The target is RNA polymerase sigma factor SigS from Caldisericum exile.

Target sequence: MESINNLSELLKLAKAHDRNAQEEILEIYTPFIKKIVRYYGLFLSKEDKDDLYLEALLAALKSIDAYNENHGSFENFLFINVRNRILDFLRKRKFEVPLEEAISKIYDFENEVEVKEEIDEFKKTLTPRELKVFELYLDGLKIGEIANVLSEDYKSIDNAIQRIKKKAKQFINTPK

Starting minibinder sequence: MKLSKEERKEAIRAFRQAVEKALAISGKPTGREVFELAKEILVKSGKYSKEEAEEIKELFLLR

Every structure and every effect on binding described here is a computational prediction, not a measurement.

Step 1 makes the change R16Y in the binder's first helix. Arg16 lies against the target's Arg19, Glu23 and Leu61, with a hydrogen bond to Gln22 and a salt bridge to Glu23. The change is predicted to be very harmful. The variant cannot be placed reliably on the target, so there are no new contacts to read. Perhaps a rigid aromatic ring does not fit where a flexible chain does.

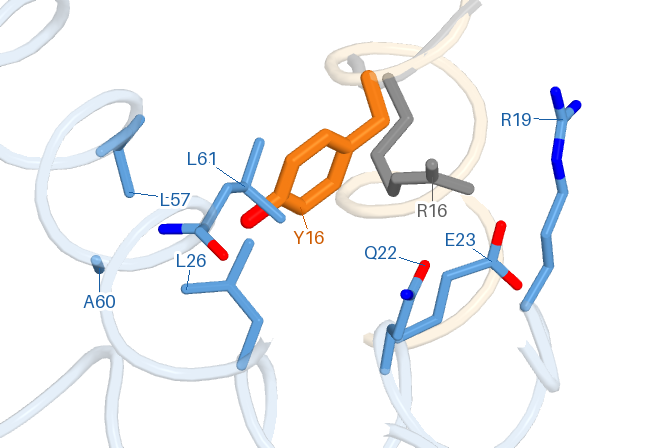
R16Y laid onto the earlier pose, with the old side chain gray, the new one orange, and target residues including Arg19, Gln22, Glu23 and Leu61 blue. These views use one predicted model apiece and draw its polar contacts as dashes; only those that persist from model to model count as bonds in the text.

Step 2 tries R16N, replacing the same arginine that reaches target Glu23 and Leu61. It comes out behind the starting design in the prediction. Asn16 hydrogen-bonds to target Gln22 and Glu23 but gives up the packing and the salt bridge. Hydrogen bonds alone seem a poor substitute for a longer side chain resting on this surface.

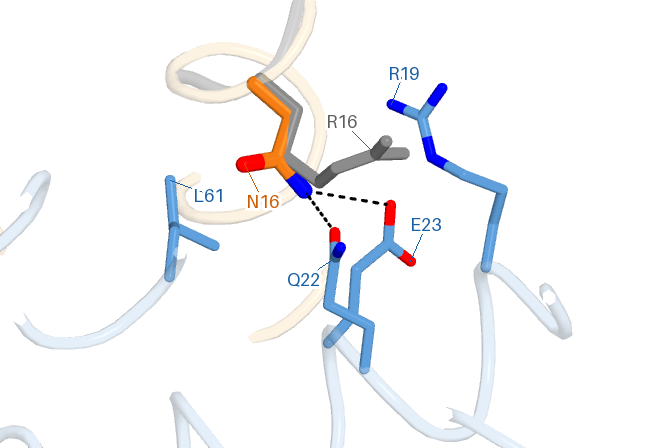
R16N beside target Arg19, Gln22, Glu23 and Leu61, with the old binder laid onto the new pose.

Step 3 is K9Y+R63E. Binder Lys9 rests on target Glu24 and Glu27, forming a salt bridge with the former, while the binder's terminal Arg63 sits against the like-charged target Lys46. The pair is predicted to destabilize the complex greatly. Tyr9 packs against and hydrogen-bonds to Glu24, and Glu63 finds a salt bridge with target Lys49. These reasonable-looking contacts do not explain the loss, and either change could be responsible.

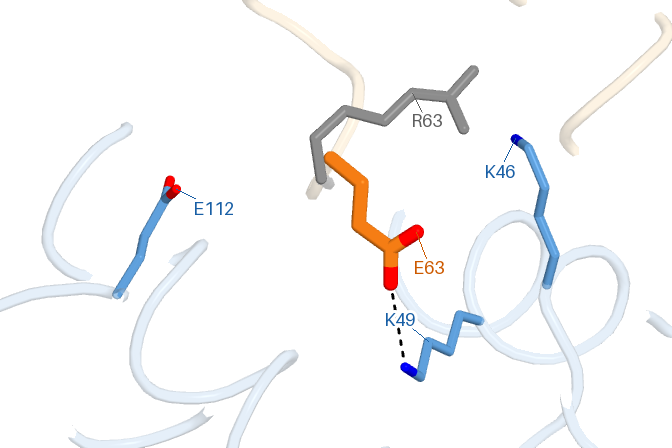
R63E with target Lys46, Lys49 and Glu112.

In step 4, R63Q alone replaces the arginine next to target Lys46. This is predicted to be helpful, and the variant becomes the working design. Gln63 only grazes target Lys34 and Arg38, while binder Leu61 settles onto target Tyr53. Removing the repulsion between positive charges probably lets the tail sit better, even though binder Lys9 loses its salt bridge and Arg16 its packing against target Leu61.

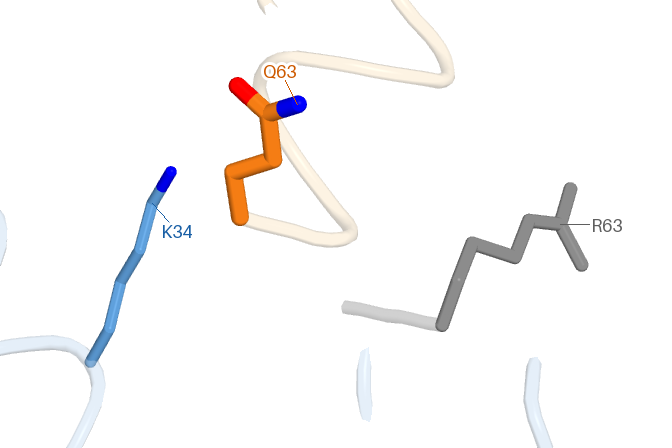
R63Q near target Lys34, with the old binder laid onto the new pose.

Step 5, K5G, removes a first-helix side chain that in the working design only brushes target Glu27. The change is predicted to be harmless, but it brings no gain and is not kept. Gly5 makes no lasting contact, and the lysine appears to contribute little.

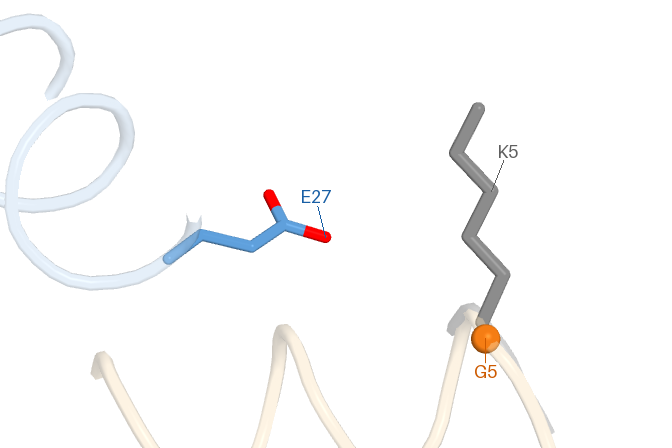
K5G near target Glu27.

Step 6 introduces R13F. Arg13, in the binder's first helix, lies against target Glu23 and forms a salt bridge with it. The variant comes out far behind in the prediction. Phe13 hardly reaches Glu23, and the likely problem is that a nonpolar ring offers a carboxylate neither an opposite charge nor a hydrogen bond.

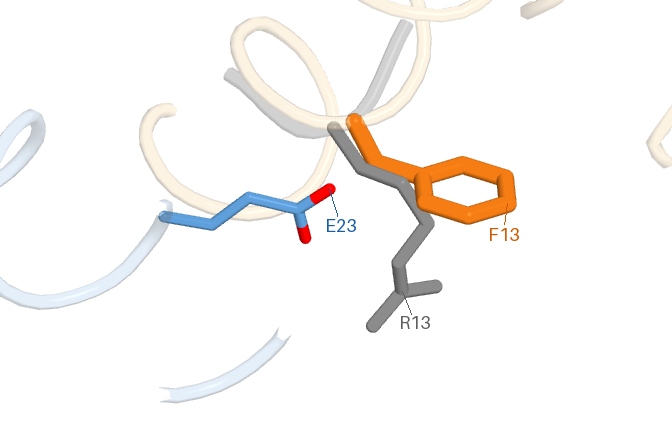
R13F beside target Glu23.

Step 7 combines E20N+L61I. Glu20 in the binder's first helix has a salt bridge to target Arg19, and Leu61 in its tail leans on target Tyr53. Together the changes are predicted to destabilize the complex. Asn20 has no stable partner, Ile61 only skims target Lys34, Asp50 and Tyr53, and binder Phe60 loses its backbone hydrogen bond to Lys34. The cost could come from the missing charge pair, the rearranged tail, or both.

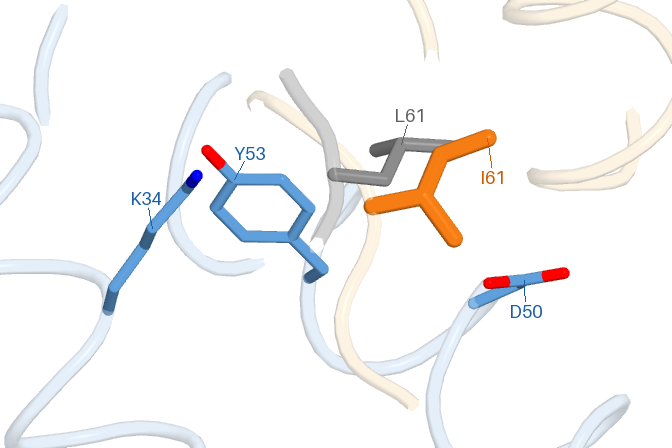
L61I among target Lys34, Asp50 and Tyr53.

Step 8, S4T+E20I, alters binder Ser4, a loop residue with no regular target contact, along with Glu20, the partner of target Arg19. The combination is predicted to be very harmful. Neither new residue engages the target, the binder shifts, and its Arg13 loses the salt bridge to target Glu23. Both variants lacking Glu20 fall behind, which suggests that an acid is useful here, although neither tests that change alone.

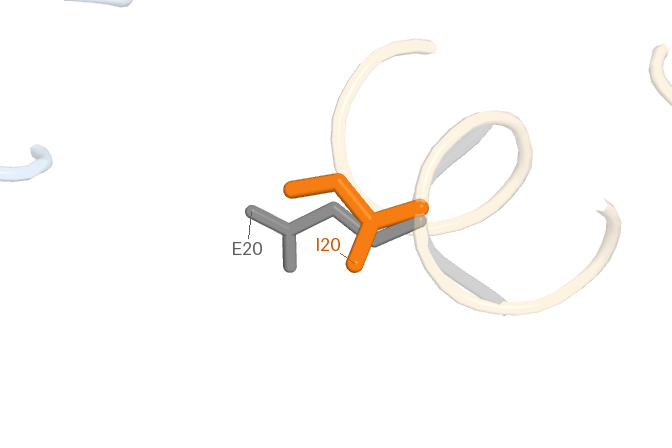
E20I with the old binder laid onto the new pose and no target residue close enough to draw.

Step 9 is K9I+L61R. Binder Lys9 now rests on target Glu27 without a salt bridge, and binder Leu61 contacts target Tyr53. The pair is predicted to stabilize the complex, and both changes join R63Q in the working design. Ile9 lies across target Glu23, Glu24 and Glu27. Arg61 forms a salt bridge with target Asp50 and a backbone hydrogen bond with Lys34, despite being near the positive Lys46. Either change might supply the gain: glutamates have methylene groups that an isoleucine can cover, and the new charge pair could secure the tail.

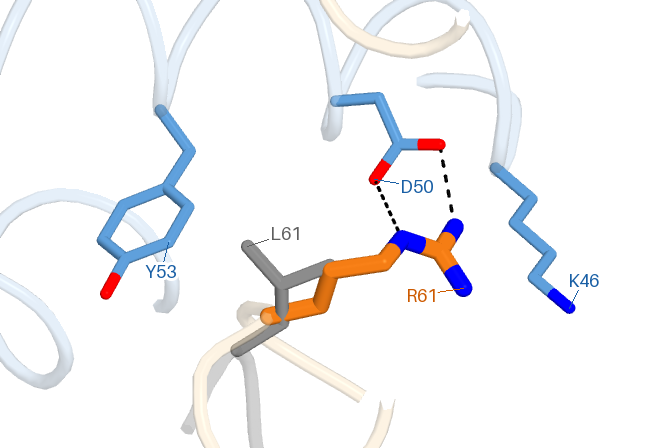
L61R with target Lys46, Asp50 and Tyr53, the old binder laid onto the new pose.

Step 10 tests I9L+T30L. Binder Ile9 covers target Glu23, Glu24 and Glu27, while Thr30, in the loop before the binder's second helix, lightly touches target Asp51 and Leu54. In the prediction this variant comes out far behind. It has no dependable bound arrangement, so contacts cannot show whether the altered branching at position 9 or the bulkier loop residue is at fault.

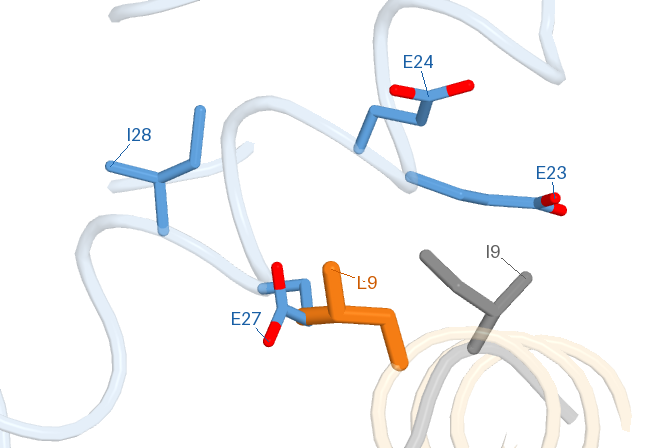
I9L laid onto the earlier pose, near target Glu23, Glu24, Glu27 and Ile28.

Step 11, I9N+F35S, replaces the isoleucine on the target's glutamate patch and the binder's second-helix Phe35, which sits against target Tyr53 and Leu57. It is predicted to destabilize the complex severely. Asn9 makes only glancing contact with target Glu23 and Glu27, and Ser35 meets target Leu54 instead. Binder Arg8 and Ile12 also stop packing against Glu27. Losing nonpolar surface at both sites is a plausible cause, though their shares cannot be separated.

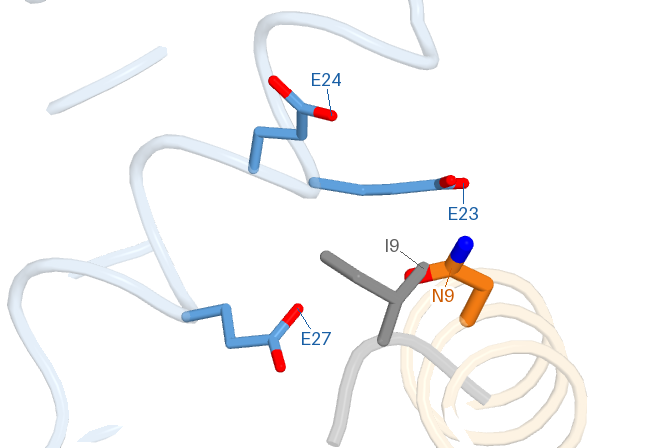
I9N beside target Glu23, Glu24 and Glu27.

Step 12 makes the change R16I. In the working design, Arg16 has a salt bridge to target Glu23 and lies against target Leu61 and the like-charged Arg19. The swap is predicted to be harmless, and with no gain Arg16 stays. Ile16 keeps the packing against Arg19 and Leu61 while shedding both the attraction and the repulsion. Set beside tyrosine and asparagine, this suggests that a well-fitting aliphatic surface matters more here than charge.

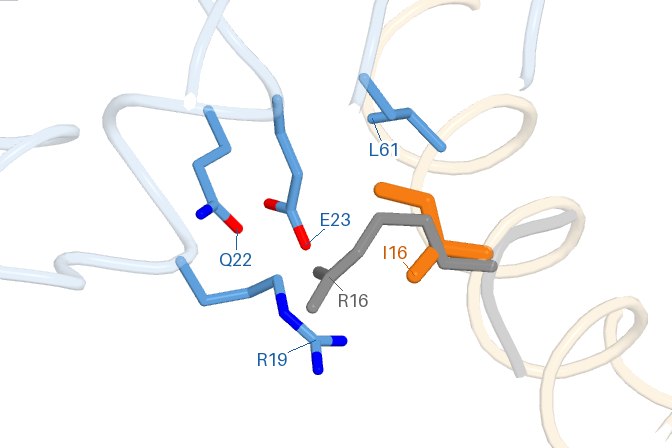
R16I with target Arg19, Gln22, Glu23 and Leu61.

Step 13, L62A, shortens a binder tail residue that touches target Lys34, Val37, Arg38, Lys49 and Tyr53 and hydrogen-bonds to Arg38 through its backbone. The variant comes out about level in the prediction and is not adopted. Ala62 makes a backbone hydrogen bond to Lys34 as binder Arg61 loses its own. The tail may depend more on its backbone than on this leucine, so a well-connected side chain need not be essential.

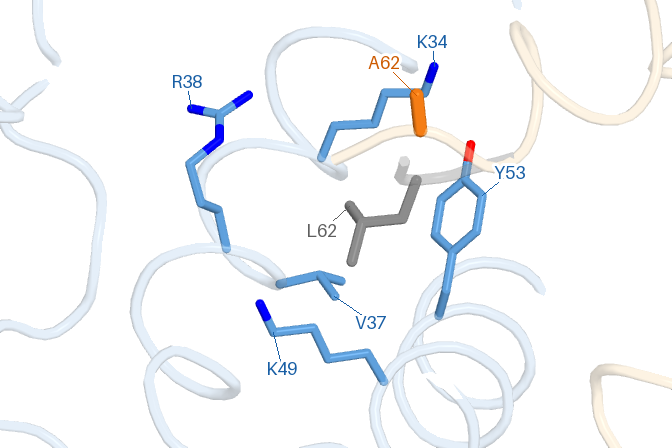
L62A among target Lys34, Val37, Arg38, Lys49 and Tyr53.

Step 14 is R13K. Binder Arg13 hydrogen-bonds to target Asn20 and both packs and pairs its charge with Glu23. Lysine comes out ahead in the prediction and enters the working design. Lys13 still lies against Glu23, but without the hydrogen bond or salt bridge, so the contacts do not explain the gain. Unlike phenylalanine, it keeps a positive charge near an acidic patch, which may be enough.

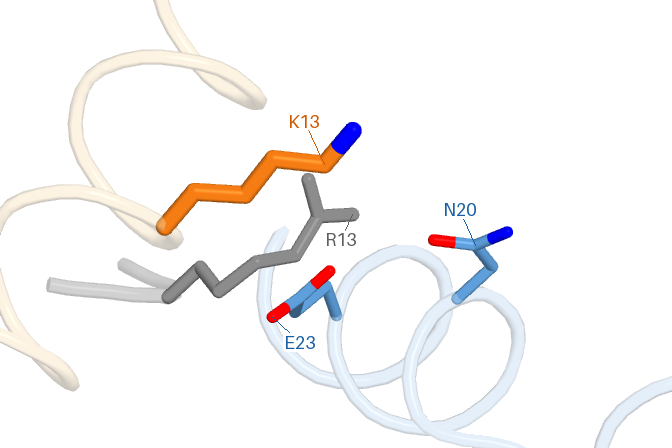
R13K beside target Asn20 and Glu23.

Step 15 pairs P29K+R32A. The binder's loop residue Pro29 just reaches target Leu54, and its second-helix Arg32 brushes target Asp50 and Asp51. The changes are predicted to be highly harmful. No reliable placement on the target emerges. The proline may shape the loop and the arginine may complement the nearby acids, but neither idea can be checked against contacts.

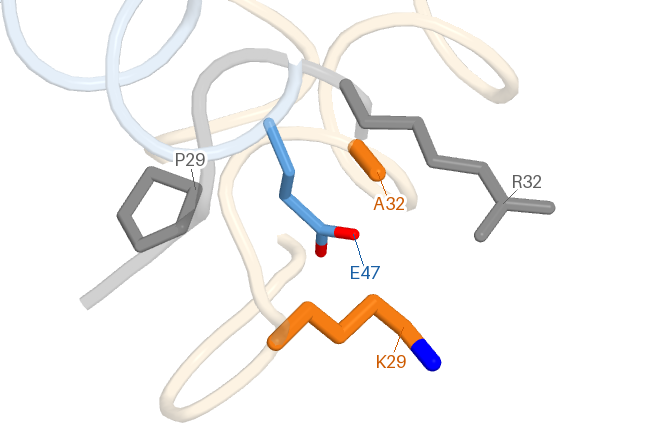
P29K+R32A laid onto the earlier pose, with target Glu47.

Step 16, P29D, changes only that proline at the edge of target Leu54. It is predicted to destabilize the complex greatly. Again the bound position is uncertain. Since Pro29 makes so little contact, its value is probably structural: its ring restricts the backbone and may help position the start of the second helix.

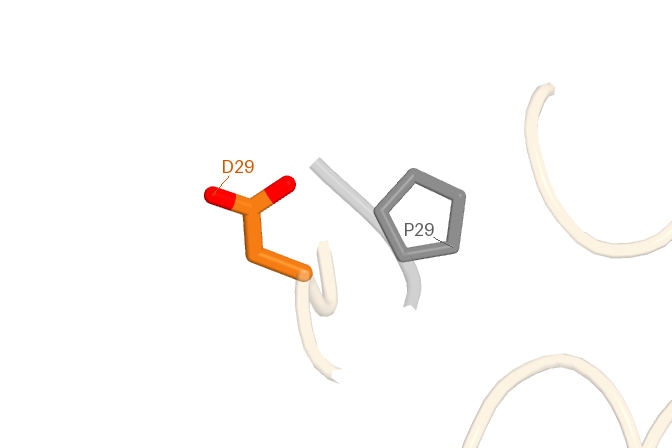
P29D laid onto the earlier pose, with no target residue near enough to draw.

Step 17 tries G31Q+L62W. Gly31, in the binder's second helix, makes a backbone hydrogen bond to target Asp51, and binder Leu62 lies among target Lys34, Val37, Arg38, Lys49 and Tyr53. The prediction puts this variant far behind. Gln31 reaches target Leu54, Glu55, Leu58 and Val97, and Trp62 contacts target Arg38, Lys49, Asp50 and Tyr53. Meanwhile binder Arg16 loses its hydrogen bond to target Gln22 and its packing against Glu23 and Leu61. Added bulk at either site may create contacts at the expense of the first helix's fit.

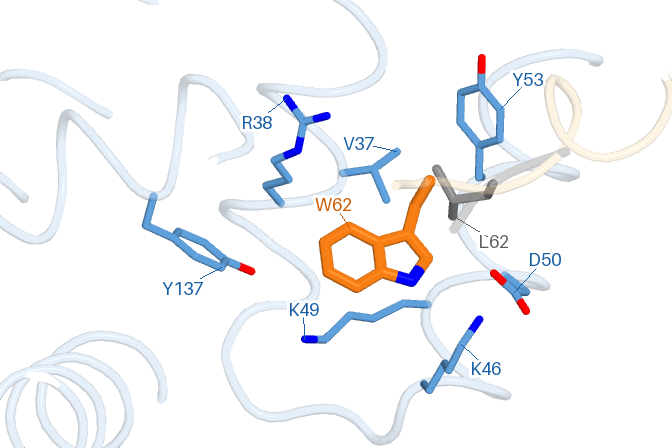
L62W with target residues including Arg38, Lys49, Asp50 and Tyr53, the old binder laid onto the new pose.

Step 18 is I9T+K13E. Binder Ile9 rests on target Glu24 and Glu27, and binder Lys13 on target Glu23. This pair is predicted to be very harmful. Thr9 has no persistent contact, and Glu13 puts its negative charge next to Glu23. Repulsion and lost packing are both likely contributors.

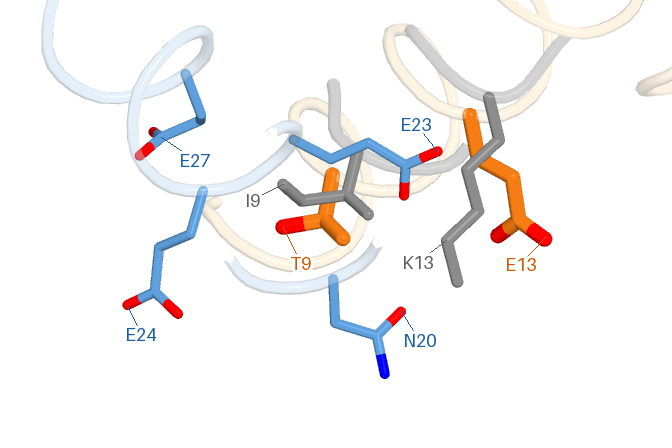
I9T+K13E facing target Asn20, Glu23, Glu24 and Glu27.

Step 19 makes I9V+R16A. Binder Ile9 contacts target Glu24 and Glu27, while binder Arg16 hydrogen-bonds to target Gln22, pairs with Glu23 and lies against Leu61. The changes are predicted to destabilize the complex and are not kept. Val9 retains only Glu27, and Ala16 scarcely reaches target Arg19. Both side chains may be too short, consistent with a need for packing at position 16, although the effects are not isolated.

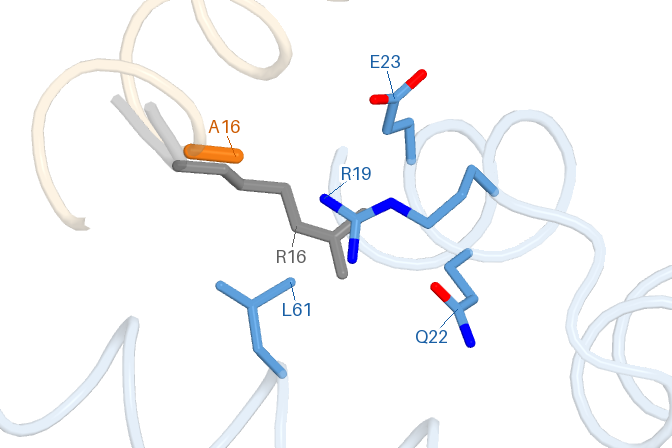
R16A with target Arg19, Gln22, Glu23 and Leu61.

The best design overall is the working design from step 14, K9I+R13K+L61R+R63Q. It comes out far ahead of the start in the prediction, and its interface is modelled with confidence.

Final sequence: MKLSKEERIEAIKAFRQAVEKALAISGKPTGREVFELAKEILVKSGKYSKEEAEEIKELFRLQ

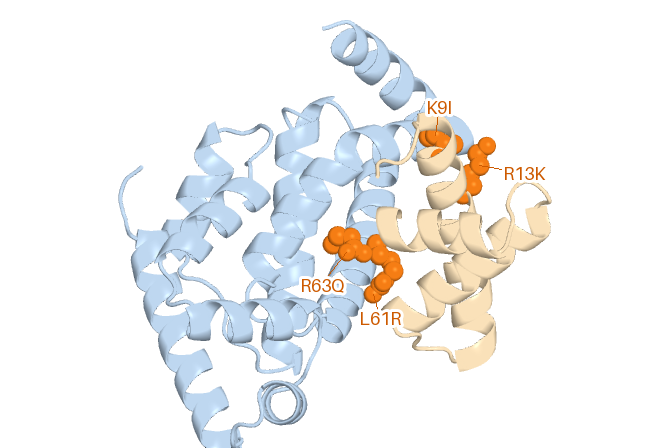
The whole final complex, with the target pale blue, the binder pale orange and the side chains that differ from the start as orange spheres.

Against this target, the predictions favor a first helix that meets target Glu23, Glu24 and Glu27 with both positive charge and aliphatic packing, supplied by binder Arg8, Ile9, Ile12 and Lys13. Binder position 16 suits arginine or isoleucine, either of which can reach target Leu61, and an acid at position 20 seems worth keeping. Binder Phe15, Val19, Val34, Phe35 and Phe60 cover the target's hydrophobic stretch of Tyr53, Leu54, Leu57 and Leu58, though none was varied alone. Near the binder's tail, the favored arrangement has the backbone of residues 59 to 61 hydrogen-bonded to target Lys34, Arg61 paired with target Asp50, and a neutral glutamine at 63, while position 62 tolerates alanine.

The predictions also favor keeping binder Pro29 and avoiding phenylalanine at 13 and tyrosine or asparagine at 16. With less certainty, because the changes came in pairs, they argue against an acid at 13 or 63, small polar residues at 9 or 35, and added bulk at 30, 31 or 62.